# Variants of a minibinder for an HPr domain-containing protein

The target is an HPr domain-containing protein from a Planctomycetaceae bacterium.

Target sequence: MEPLPSTMFVKQETVCRRIVVVNMENGLHLVPCSRIAQTASKFECAIQITKDDNTVDAKNIFDLMTLNAVNGASLTIQAKGDGAEQLVAALVNLFDTNFAEE

Starting binder sequence: SPPPPEEITDPDELIELFKRDGADPVVALLMRLSNAEAVEIIRRIADAVGLSEQTVERRVADAVRRVRARRAQ

Structure prediction before any mutation:
């Protein structure tokens, strides 16, 4: 079905989604939240992180802190807009490296 | 005497506010600051009050939820 639905146009052009897992004893505490917000703020596109049914703006450190993402939690990272793939890749890299300092 | 809460931006005054009145008034002020400034103050609060960063972070997160719930009404 070629939808006249606008969802086809939006999904095809702008949406990138990945699932990551928190692998840190203290979970997504202040430092990782700060790193996520700092990294996401380098991009103009919209970026959200979802845990269970709680979806937050990944550019806002306080929103991120309310996720209460503990060790082992699964998070969905979703970006929309120009640069979405690069932003999601940057965030996935933070999780893959357990927010190690570069 | 402490300054009005909505005008406090000095880290030492925010730490004293936290000690006196808890996380809620402090979080309302931190939400006006840059992420970097807020992180620094939260870490300084943990040092000053002798609590783990995890404990202070949990109190801050709970306070964020309360502050946002009040503003949404």
């Amino acid at each position: 079905m070629e939808p006249l639905p606008s969802t086809m146009f939006v999904k095809q052009e702008t949406v990138c989604r990945r699932i990551v897992v928190v692998n840190m004893e203290n979970g997504l505490h202040l430092v990782p939240c700060s790193r996520i917000a700092q990294t996401a703020s380098k991009f103009e596109c919209a970026i959200q992180i979802t845990k269970d049914d709680n979806t937050v703006d990944a550019k806002n450190i306080f929103d991120l802190m309310t996720l209460n993402a503990v060790n082992g939690a699964s998070l969905t990272i979703q970006a929309k807009g120009d640069g979405a793939e690069q932003l999601v890749a940057a965030l996935v890299n933070l999780f893959d490296t357990n927010f190690a300092e570069e | 005497s402490p300054p009005p809460p909505e005008e406090i931006t000095d880290p030492d005054e925010l730490i004293e506010l936290f000690k006196r009145d808890g996380a809620d008034p402090v979080v309302a002020l931190l939400m006006r600051l840059s992420n970097a400034e807020a992180v620094e103050i939260i870490r300084r609060i943990a040092d000053a009050v002798g609590l783990s960063e995890q404990t202070v972070e949990r109190r801050v997160a709970d306070a964020v939820r309360r502050v946002r719930a009040r503003r949404a009404q």

All structures and binding effects described here are computed, and none has been measured.

1. The binder variant E53L/E57N ranks better than the starting design. In helix 4, L53 lies against target H29, whereas E53 makes no lasting contact. N57 stays against target H29 and M65 but gives up the glutamate's contacts with target L30, and binder N35 gains a hydrogen bond to the backbone of target K59. Covering the histidine ring with leucine may help, although the substitutions are not tested separately. This variant becomes the parent, the best design so far.

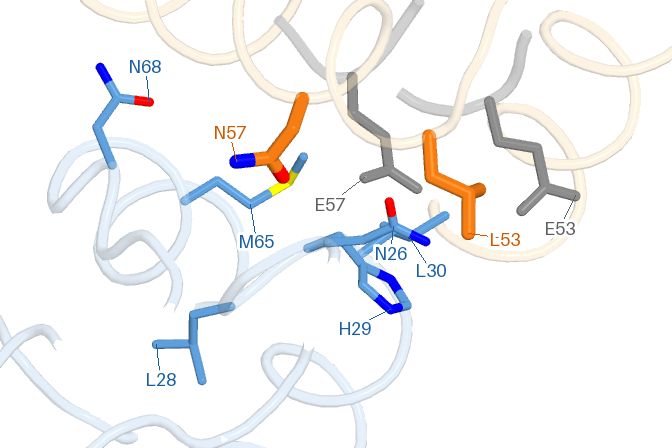
E53L/E57N near target H29, L30 and M65, with old side chains in gray, new ones in orange and target residues in blue. Throughout, dashed lines are the polar contacts of just the one model drawn; the discussion ignores those that don't recur across predictions.

2. M31L/Q54M is predicted to bind more weakly than the parent. Leucine at position 31, in helix 2, meets target F62 just as methionine does. M54, in helix 4, only grazes target N26, replacing a glutamine with no regular partner. These contacts give no clear reason for the decline, and the parent is retained.

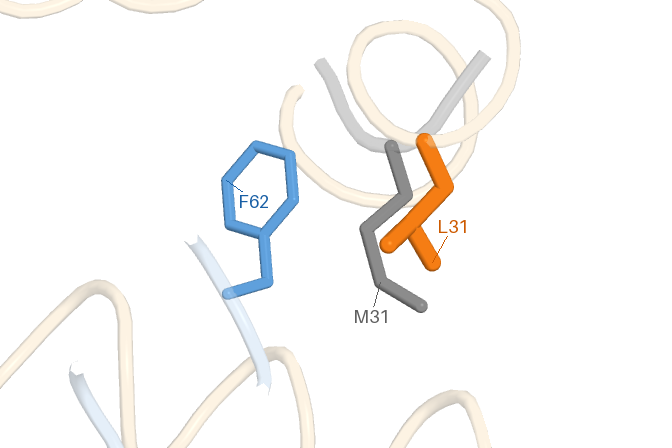
M31L beside target F62.

3. I41T ranks far worse and is discarded. Neither side chain at this helix 3 position holds a contact with the target, yet binder N35 loses its hydrogen bond to the backbone of target K59. The isoleucine may support the binder's own fold, which a smaller, polar threonine could unsettle.

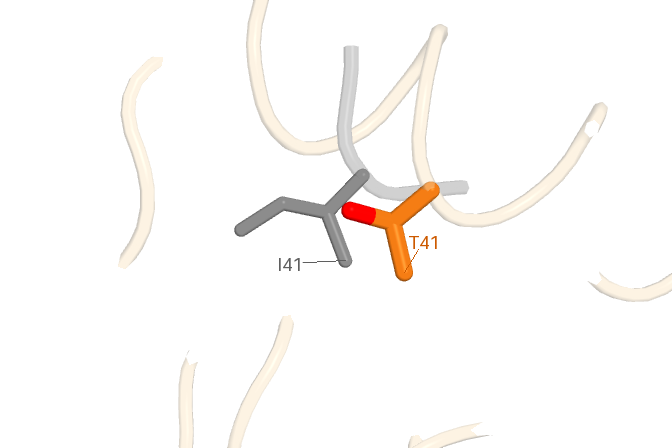
I41T, with no target residue near enough to draw.

4. With D21E, the ranking is essentially unchanged. This helix 1 position engages the target with neither residue, and the substitution preserves the negative charge, so little effect is expected. The parent keeps D21.

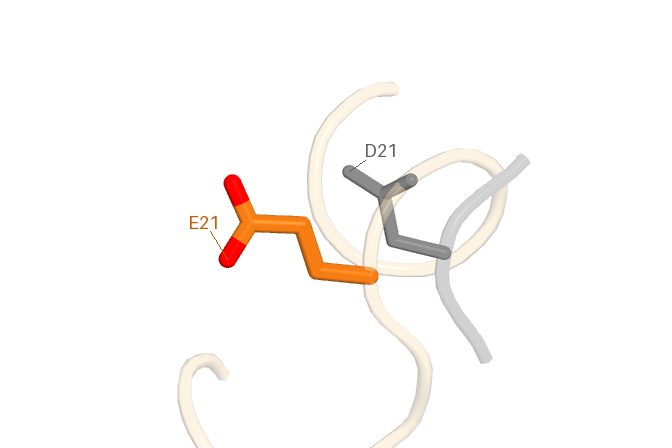
D21E, with no target residue within drawing range.

5. The variant I42L/N57V ranks worse and is set aside. In helix 3, I42 touches target L30 and F62, while L42 trades F62 for M65. V57 exchanges target H29 for L30 and still meets M65, and binder L53 also reaches target L30. The added nonpolar contacts may not make up for those lost at the two rings.

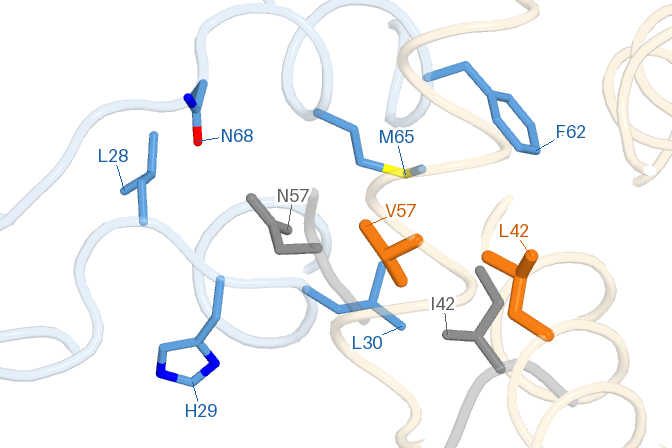
I42L/N57V among target H29, L30, F62 and M65.

6. For L30F/R43P, predicted binding is far weaker, and neither substitution is kept. Binder F30, in helix 2, preserves the leucine's contact with target F62. R43 skims target L30 and V31, and P43 skims only L30. These small changes explain little. Proline lacks a backbone amide hydrogen and may distort helix 3, though crowding by the larger phenylalanine could also contribute.

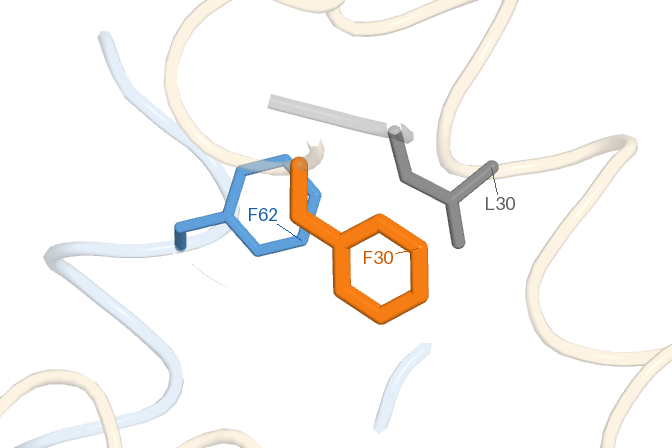
L30F next to target F62.

7. M31L alone ranks worse, so methionine stays. Both side chains touch target F62, but the flexible, unbranched methionine may fit the ring more closely. This substitution could by itself account for the decline in variant 2, which leaves the value of Q54M open.

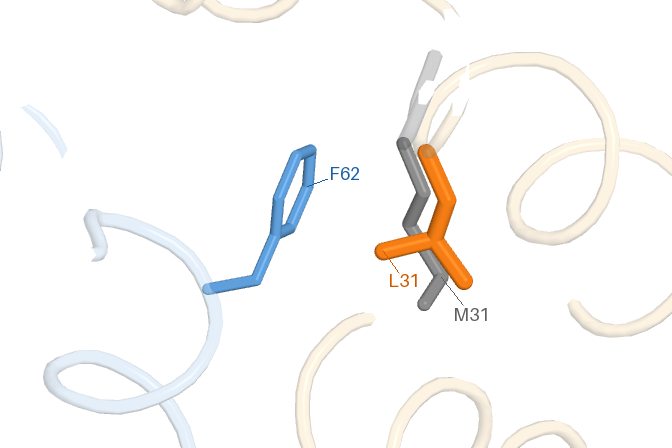
M31L and the neighboring target F62.

8. Relative to the parent, I42L/N57E is predicted to bind more weakly and is dropped. The restored E57 touches target H29, L30 and M65 and hydrogen-bonds to the L30 backbone, while binder L53 also gains contact with target L30. L42 retains target L30 but again loses F62. That loss, shared with variant 5, suggests that isoleucine's branching suits the site, although position 57 changes in both cases.

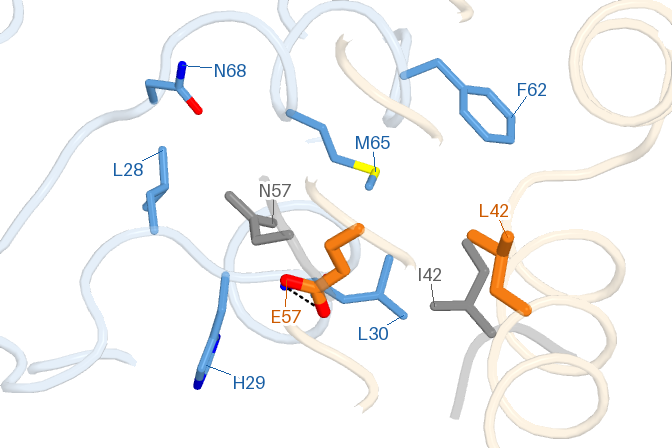
I42L/N57E with target H29, L30, F62 and M65.

9. M31Q/N35E ranks far worse and is not carried forward. The model cannot place this binder reliably, so its new contacts are unknown. In the parent, M31 covers target F62, while N35, in helix 3, rests against target I61 and hydrogen-bonds to the K59 backbone. Glutamine would put a polar group beside the ring, and glutamate cannot donate a side-chain hydrogen bond as asparagine can. Either could be responsible.

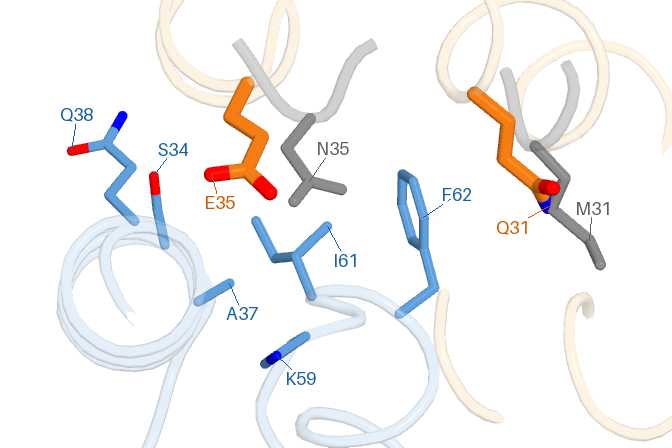
M31Q/N35E near target K59, I61 and F62.

10. Much weaker binding is predicted for L30N/V39Q, and the parent stands. Here too, no dependable binding geometry emerges. The parent's L30 contacts target F62, and its V39, in helix 3, contacts target L30. Placing polar amides against these hydrophobic residues probably costs hydration without supplying hydrogen-bond partners, but the two effects cannot be separated.

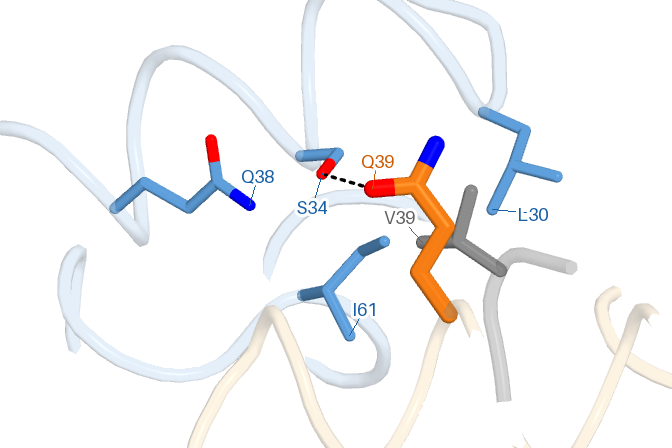
V39Q near target L30, S34, Q38 and I61.

11. Q54M/A61V ranks better and becomes the new parent. M54 now lies along target N26 and H29, where glutamine has no lasting contact. Also in helix 4, A61 only brushes target M65, T66 and N68, whereas V61 settles against M65, a contact that binder N57 gives up. Both larger nonpolar surfaces plausibly fill space at the interface, and neither can be given sole credit.

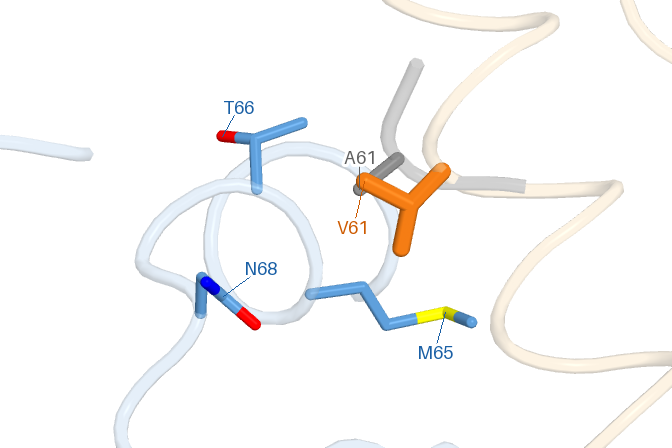
A61V facing target M65, T66 and N68.

12. R68L is predicted to bind more weakly than this parent. R68, in helix 4, forms a salt bridge with target D63, while leucine makes only a glancing contact with target T66. The lost charge pair is the likely cause, and arginine is retained.

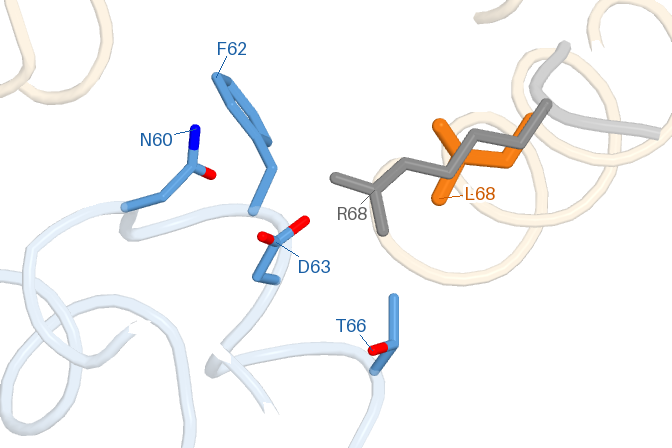
R68L near target N60, F62, D63 and T66.

13. R20E leaves the ranking about where it is. Neither residue at this helix 1 position has a steady partner on the target, which probably explains why even a charge reversal is tolerated. The parent keeps R20.

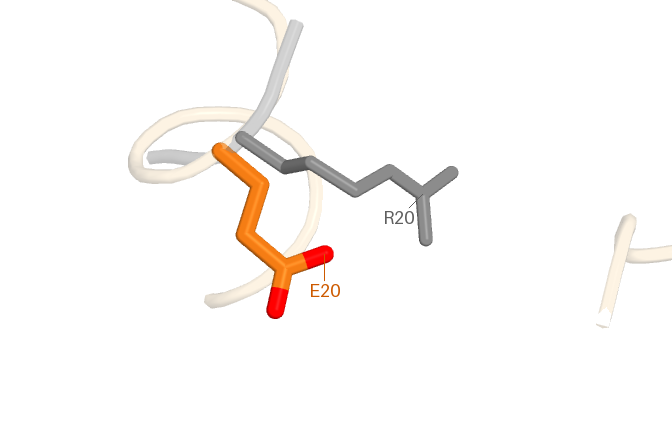
R20E, with no target residue close enough to show.

14. V60E/R68K ranks far worse and is rejected. V60, in helix 4, sits against target F62 and M65, and E60 holds neither. K68 preserves the salt bridge to target D63 and also touches T66. The binder shifts: its A38 and I42 leave target F62, and its N35 loses a hydrogen bond to the target I61 backbone. Binder V27 now meets target F62, and binder V39 meets target S34 and Q38. A charge on the hydrophobic patch is the likelier cause, though lysine is not tested alone.

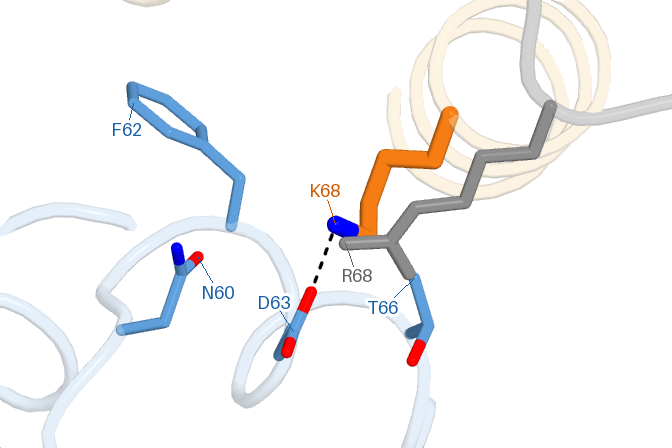
R68K near target N60, F62, D63 and T66.

15. The pair M54R/R65Y is predicted to bind more weakly, leaving the parent in place. R54 loses the methionine's contact with target H29 and scarcely reaches N26. Y65, in helix 4, hydrogen-bonds to the backbone of target T66, as arginine does, and also leans against that residue. Binder N57 regains target M65 but loses the parent's hydrogen bond to the target L30 backbone. The losses around target H29 and L30 may outweigh the gains, so tyrosine's own effect remains uncertain.

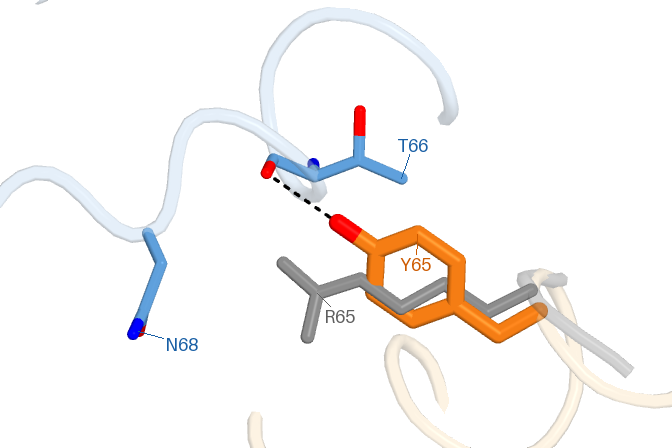
R65Y beside target T66 and N68.

16. R43F ranks better and is adopted as the parent. The arginine in helix 3 only grazes target V31, whereas phenylalanine rests against target L30. An aromatic ring probably shields this leucine from water better than a charged, mobile side chain can.

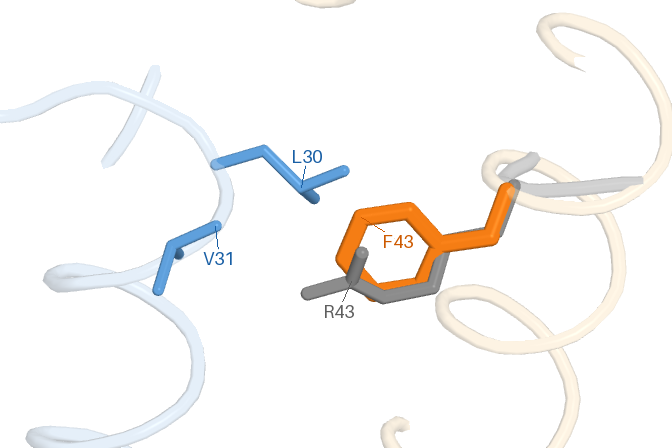
R43F next to target L30 and V31.

The best design overall carries R43F/E53L/Q54M/E57N/A61V. It ranks far better than the starting design, and its interface is predicted with confidence.

Final binder sequence: SPPPPEEITDPDELIELFKRDGADPVVALLMRLSNAEAVEIIFRIADAVGLSLMTVNRRVVDAVRRVRARRAQ

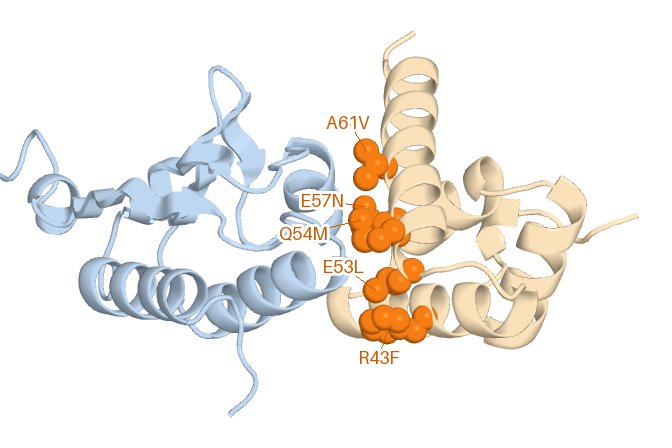
The whole final complex, with the target pale blue, the binder pale orange and the side chains that differ from the start as orange spheres.

The predictions favor a binder that covers the target's hydrophobic F62, L30 and M65 with closely fitted nonpolar side chains. Target F62 is surrounded by binder L30, M31, A38, I42, V60 and V64. Binder I42 and F43 cover target L30, binder V60 and V61 cover target M65, and binder M54 extends the interface to target N26 and H29. Shape appears to matter as well as hydrophobicity: methionine is preferred to leucine at binder position 31, and isoleucine is probably preferred at 42.

Around this patch, the models favor polar side chains with specific partners. Binder N35 hydrogen-bonds to the target backbone at K59 and I61, N57 at L30, and R65 at T66. A positive charge at binder position 68 pairs with target D63.

The predictions argue against polar or charged replacements at binder positions 30, 31, 39 and 60, glutamate at 35, and proline within helix 3, although each is seen only alongside another substitution. They also favor keeping I41, which appears to matter without touching the target. The substitutions tried at binder positions 20 and 21 make little difference.